# Designing a minibinder against a sensory transduction regulator

The target is a sensory transduction regulator from Oscillospiraceae.

Target sequence: MLSSTRQFTDAMDNKGIKYEYKGTTDSGKDVVVLRYTCENISTLTLQFFFDEDCKSVAIRMFDLVKFPESKLPTMLAAINQQNARFRFVKFVIDTNDHTVQAEADVAFRSHDVGDICLEYVSRCINICDDAYPELMKALWG

Starting binder sequence: QTKKERIEEFLEVLKQMLEQGVISEELYEKLVENISEEAEAAKYSKNKPLQVLNGILHLLDDKQMDKFFELMKEYQ

All structures and binding effects described here are computed predictions, not measurements.

## Round 1: S45N/N47H/K48Q/D66E

With S45N/N47H/K48Q/D66E, the binder is predicted to bind better, and this becomes the parent sequence. In helix 4, the longer E66 keeps the hydrogen bond to target S70 and also reaches that residue's backbone and P68. In the loop before helix 3, N45 still bonds to the target's E39 backbone, while H47 stays against P133 but gives up a bond to N40. Position 48 makes no lasting contact either way.

Elsewhere, binder H58 gains contacts with target D63 and V65, and binder K46 loses its salt bridge to E39. No single mutation can be credited.

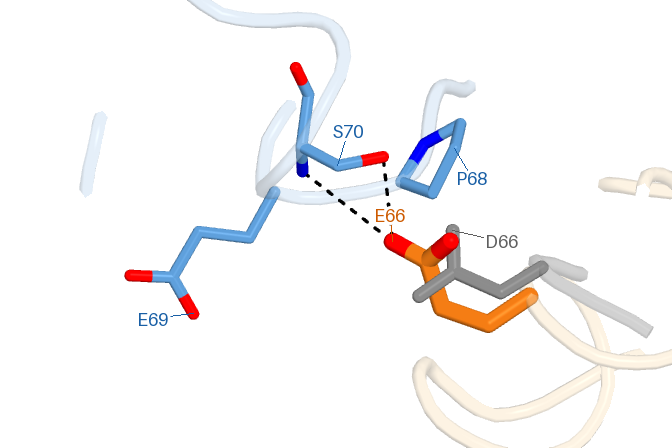
D66E beside target P68, E69 and S70, with the old side chain in gray, the new one in orange and target residues in blue. Only one of the repeated predictions is pictured each time, with dashes for its possible hydrogen bonds; the description keeps to bonds found in a majority of the models.

## Round 2: F10I/Q51M/L57R/H58V

F10I/Q51M/L57R/H58V is predicted to bind far worse, and no reliable complex emerges. In the parent sequence, F10 touches target W140, L57 touches K66, and Q51 and H58 hydrogen-bond to the target's backbone. Methionine and valine side chains cannot make those bonds, but any of the mutations could be responsible.

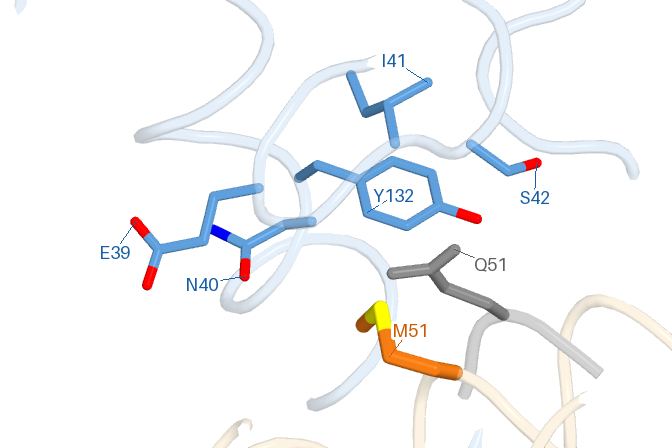
Q51M with target E39, N40, I41, S42 and Y132.

## Round 3: H58E

H58E alone is predicted to bind much more weakly. From helix 3, the histidine bonds to the backbone of target D63 and lies against V65 and K66. Glutamate holds none of these contacts, and binder N54 also loses its backbone bonds to target L64 and K66. The new side chain cannot donate a hydrogen bond and may be repelled by D63.

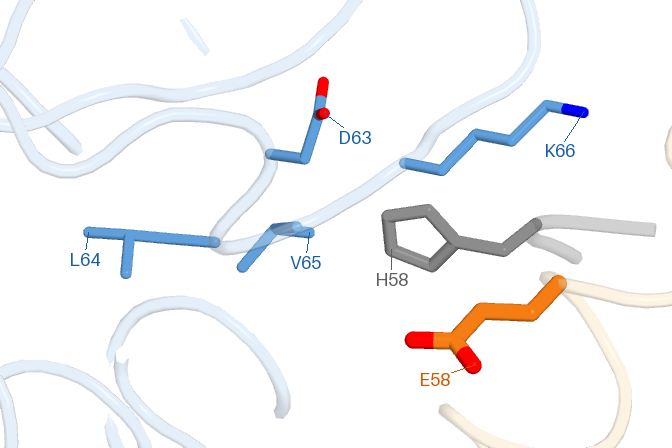
H58E with target D63, L64, V65 and K66.

## Round 4: M65F

The M65F variant is predicted to bind far worse, and its placement on the target is uncertain. M65, in helix 4, rests against target K66, F67 and P68. Phenylalanine is also hydrophobic, so the likely problem is shape: a rigid ring may not fit where a flexible chain does.

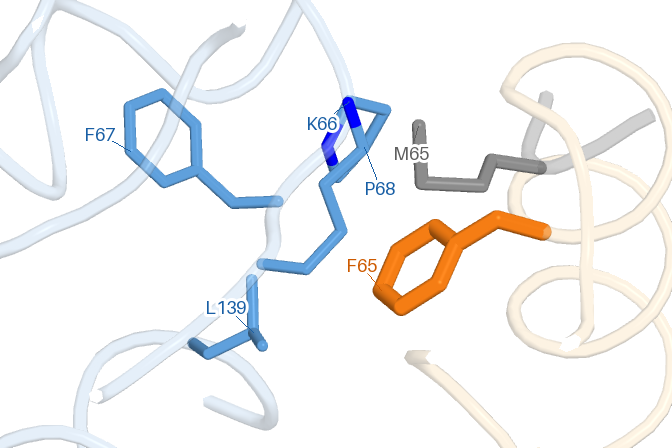
M65F with target K66, F67, P68 and L139.

## Round 5: H47L

H47L is predicted to bind worse. Leucine keeps this loop position's contact with target P133 and adds one with N40, while binder H58 slips away from target V65. The contacts do not clearly explain the decline, although a polar ring may suit this spot better.

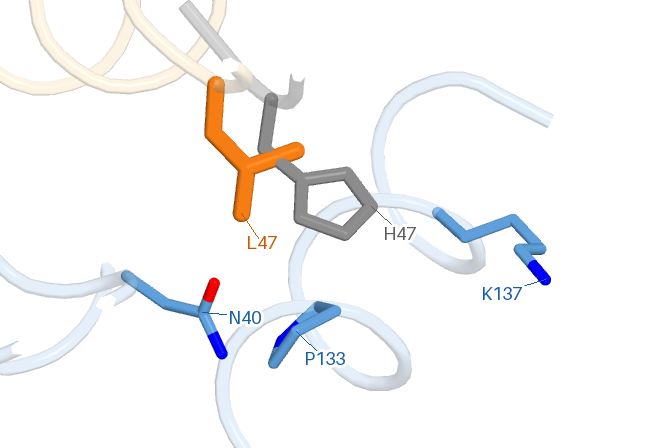
H47L with target N40, P133 and K137.

## Round 6: L53K

With L53K, the binder is predicted to bind much more weakly, and it finds no dependable position. L53 extends from helix 3 onto M136 and W140, a hydrophobic patch on a target helix. Burying a charge there would probably be costly.

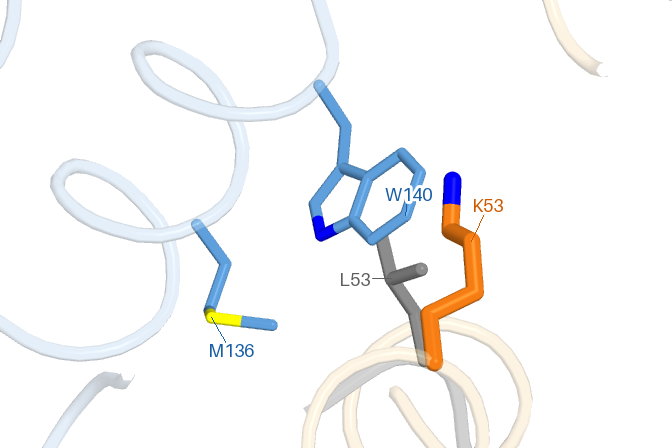
L53K with target M136 and W140.

## Round 7: L53Q

L53Q is also predicted to bind far worse, again without a trustworthy complex. Glutamine is neutral, so charge alone cannot account for both results at this position. Target M136 and W140 appear to need a nonpolar partner.

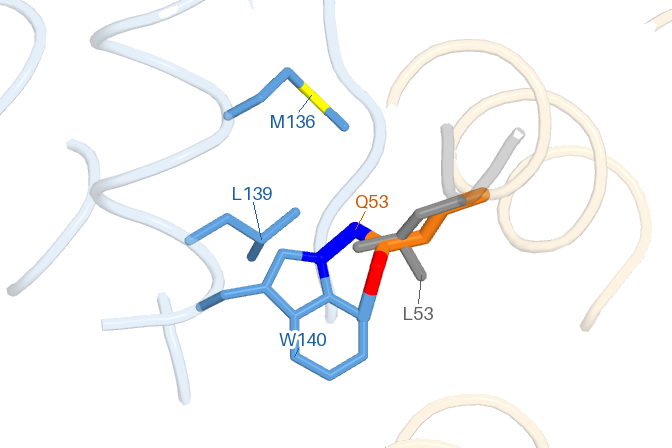
L53Q with target M136, L139 and W140.

## Round 8: Q51H

Q51H is predicted to bind more weakly. The histidine, in helix 3, keeps glutamine's bonds to the backbone of target N40 and S42 and gains contact with Y132, but loses the bond to the S42 side chain. Binder N54 also loses a bond to Y132, and H58 loosens from target D63 and V65. The ring may be accommodated at the expense of contacts farther along the helix.

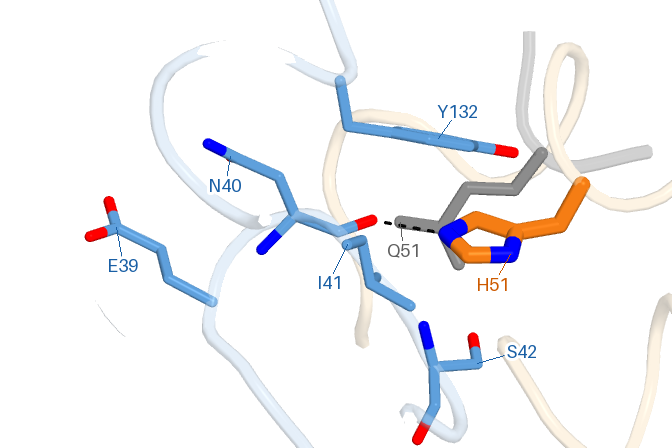
Q51H with target E39, N40, I41, S42 and Y132.

## Round 9: D62N

D62N is predicted to bind more tightly and is carried into the parent sequence. In helix 4, the aspartate bonds to the backbone of target E69 but sits near that residue's negative charge. Asparagine keeps the bond and removes the repulsion, which plausibly explains the gain.

Binder N45 and the L60 backbone also gain bonds to target N40 and K66, respectively. Meanwhile, binder Q51 loses its bond to the S42 backbone, and L57 eases away from K66.

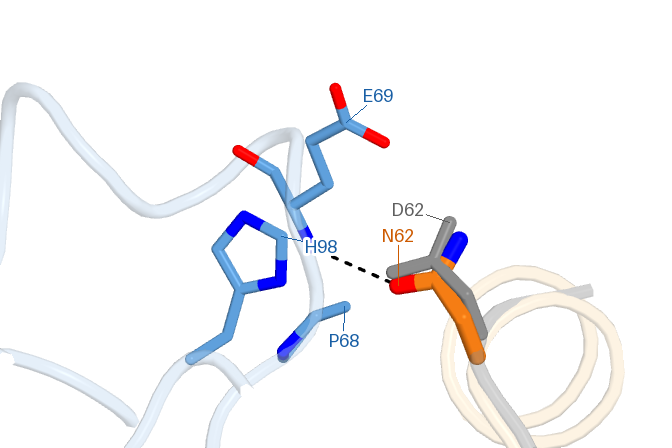
D62N with target P68, E69 and H98.

## Round 10: L50I

L50I is predicted to bind far worse. Leucine, in helix 3, lies against target M136 and K137, whereas isoleucine meets Y132 and M136. The two are equal in size and both hydrophobic, so branching closer to the backbone probably spoils the fit.

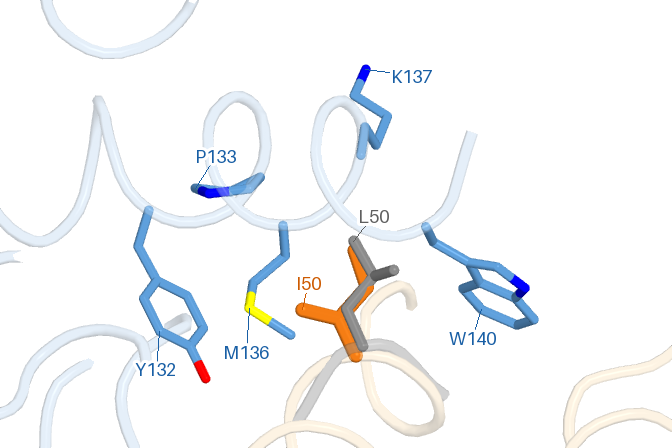
L50I with target Y132, P133, M136, K137 and W140.

## Round 11: Q51I

The Q51I variant is predicted to bind better, and it becomes the parent sequence. By this stage, Q51 only grazes target E39, N40, S42 and Y132, so there is little hydrogen bonding to sacrifice. Isoleucine settles against N40. A compact nonpolar side chain may fit here better than a loosely held amide or the histidine tried on an earlier parent sequence.

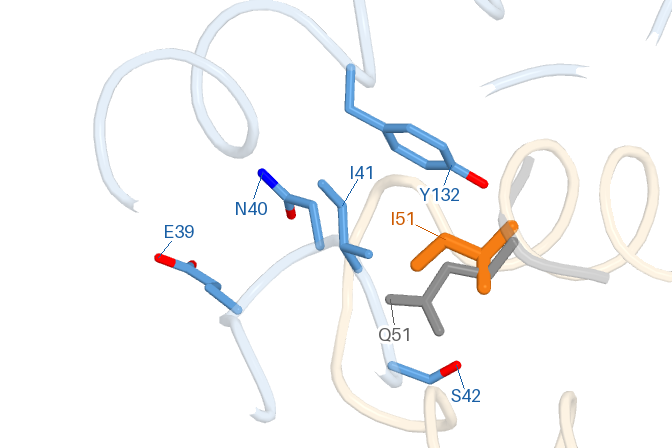
Q51I with target E39, N40, I41, S42 and Y132.

## Round 12: H47F/L53V/H58D/Q76F

H47F/L53V/H58D/Q76F is predicted to bind much more weakly, with no credible binding arrangement. H58D brings an acid toward target D63, recalling H58E, and L53V shortens the side chain covering M136 and W140. H47F changes the ring against target P133, while the terminal Q76 had only skimmed W140. The first two are plausible causes, but neither is isolated.

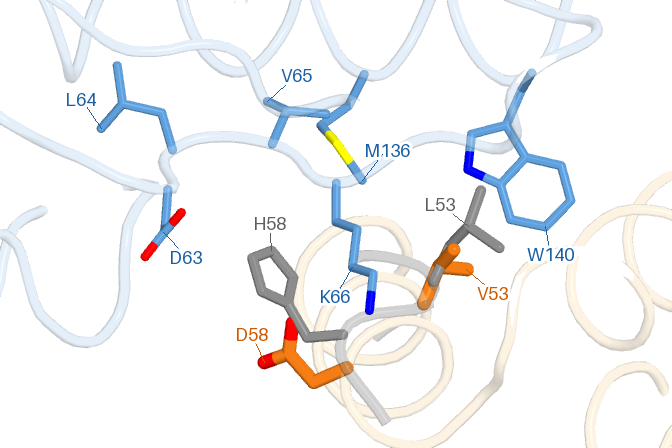
H58D and L53V with target D63, L64, V65, K66, M136 and W140.

## Round 13: N45R/N62T/F69Q/Q76M

With N45R/N62T/F69Q/Q76M, the binder is predicted to bind far worse, and the modelled complex is unreliable. F69, in helix 4, spans target P68, K71, L139 and W140, a largely nonpolar surface that glutamine would probably cover poorly. The asparagines that bond to target E39, N40 and E69 are replaced too, along with the peripheral Q76, so the cause remains open.

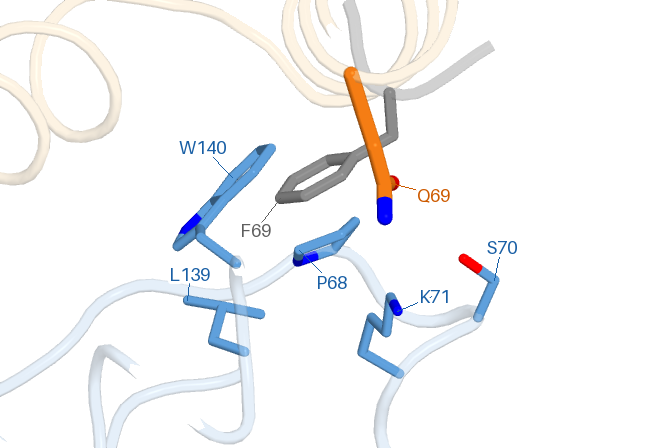
F69Q with target P68, S70, K71, L139 and W140.

## Round 14: N45F/L53P/L57H/M65R

N45F/L53P/L57H/M65R is predicted to bind far worse and yields no convincing complex. Proline at 53 may distort helix 3, arginine at 65 brings positive charge near target K66, and phenylalanine at 45 cannot form side-chain hydrogen bonds. L57 had only brushed target K66 and L139. These effects cannot be separated.

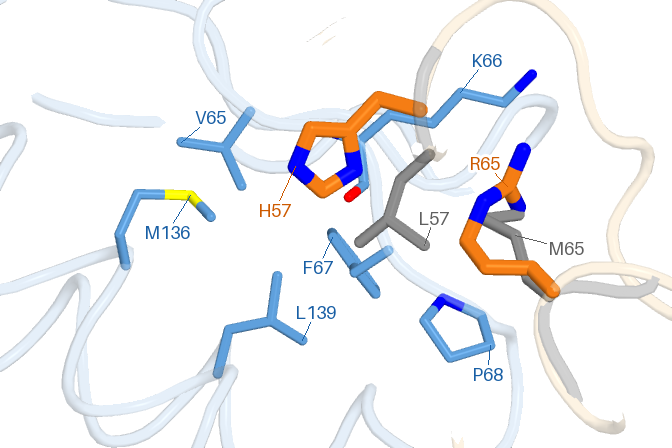
L57H and M65R, overlaid on the earlier design's pose, with target V65, K66, F67, P68, M136 and L139.

## Round 15: R6L/L53H/L57F/F69W

R6L/L53H/L57F/F69W is predicted to bind much more weakly. L6, in helix 1, still touches target W140, and H53 retains M136 and W140 while adding a hydrogen bond to the latter. F57 now reaches target P68 and L139, which W69 gives up, keeping K71 and W140. Crowded rings or polarity at 53 could be responsible, though the contacts do not settle it.

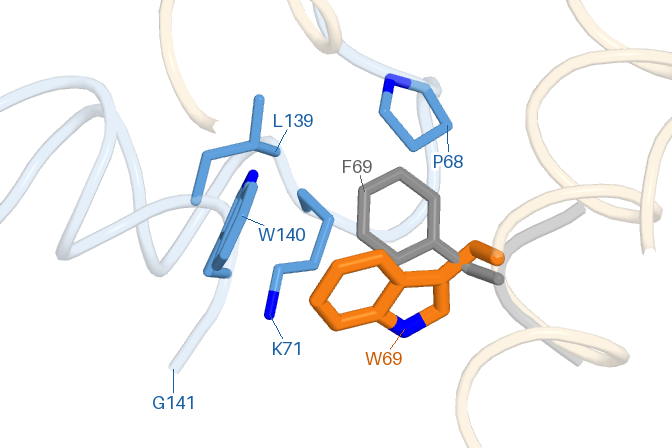
F69W with target P68, K71, L139, W140 and G141.

## Round 16: R6Q/L57W/L60M/E66K

The R6Q/L57W/L60M/E66K variant is predicted to bind far worse, and its position cannot be modelled with confidence. E66K replaces the glutamate that bonds to target S70, L57W adds considerable bulk near K66 and L139, and R6Q alters a partner of W140. L60 bonds to target K66 through its backbone, which methionine could in principle preserve. The loss cannot be assigned to one mutation.

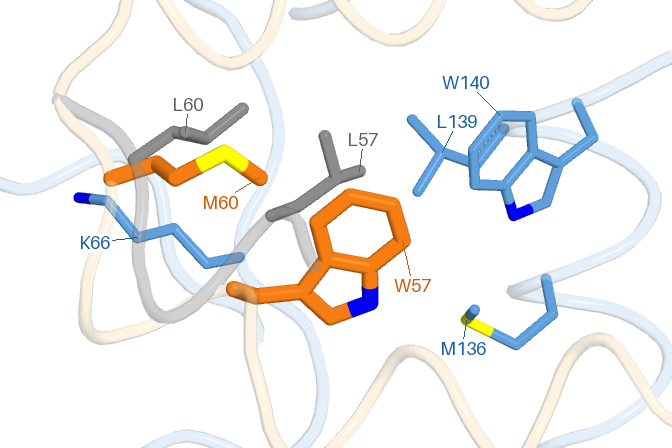
L57W and L60M with target K66, M136, L139 and W140.

## The resulting design

The best design comes from round 11 and carries S45N/N47H/K48Q/Q51I/D62N/D66E. It is predicted to bind far better than the starting binder, with a confidently modelled interface.

Final sequence: QTKKERIEEFLEVLKQMLEQGVISEELYEKLVENISEEAEAAKYNKHQPLIVLNGILHLLDNKQMEKFFELMKEYQ

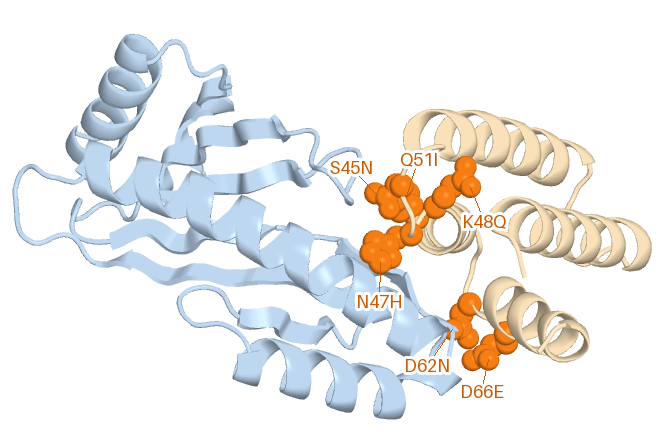
The whole final complex, with the target in pale blue, the binder in pale orange and side chains that differ from the start as orange spheres.

## What this target wants from a binder

The predictions favor closely fitted nonpolar side chains over target M136, L139, W140 and P68. Binder L50, L53, M65 and F69 form this core, with R6, F10 and M72 also surrounding W140. Single mutations support leucine at 50 and 53 and methionine at 65. The case for F69 rests on its contacts and on combined mutations.

Around that core, the models favor hydrogen bonds to the target's backbone: binder N45 to E39, N54 to L64 and K66, H58 to D63, N62 to E69, and E66 to S70. Of these, only H58 and N62 are tested individually. Near target N40 and P133, isoleucine is preferred at binder position 51 once glutamine's bonds have faded, and histidine is preferred over leucine at 47.

The predictions argue against acidic side chains at binder positions 58 and 62, near target D63 and E69, and against polar or charged ones at 53. They also disfavor isoleucine at 50 and phenylalanine at 65, which suggests that this surface selects for shape as well as hydrophobicity.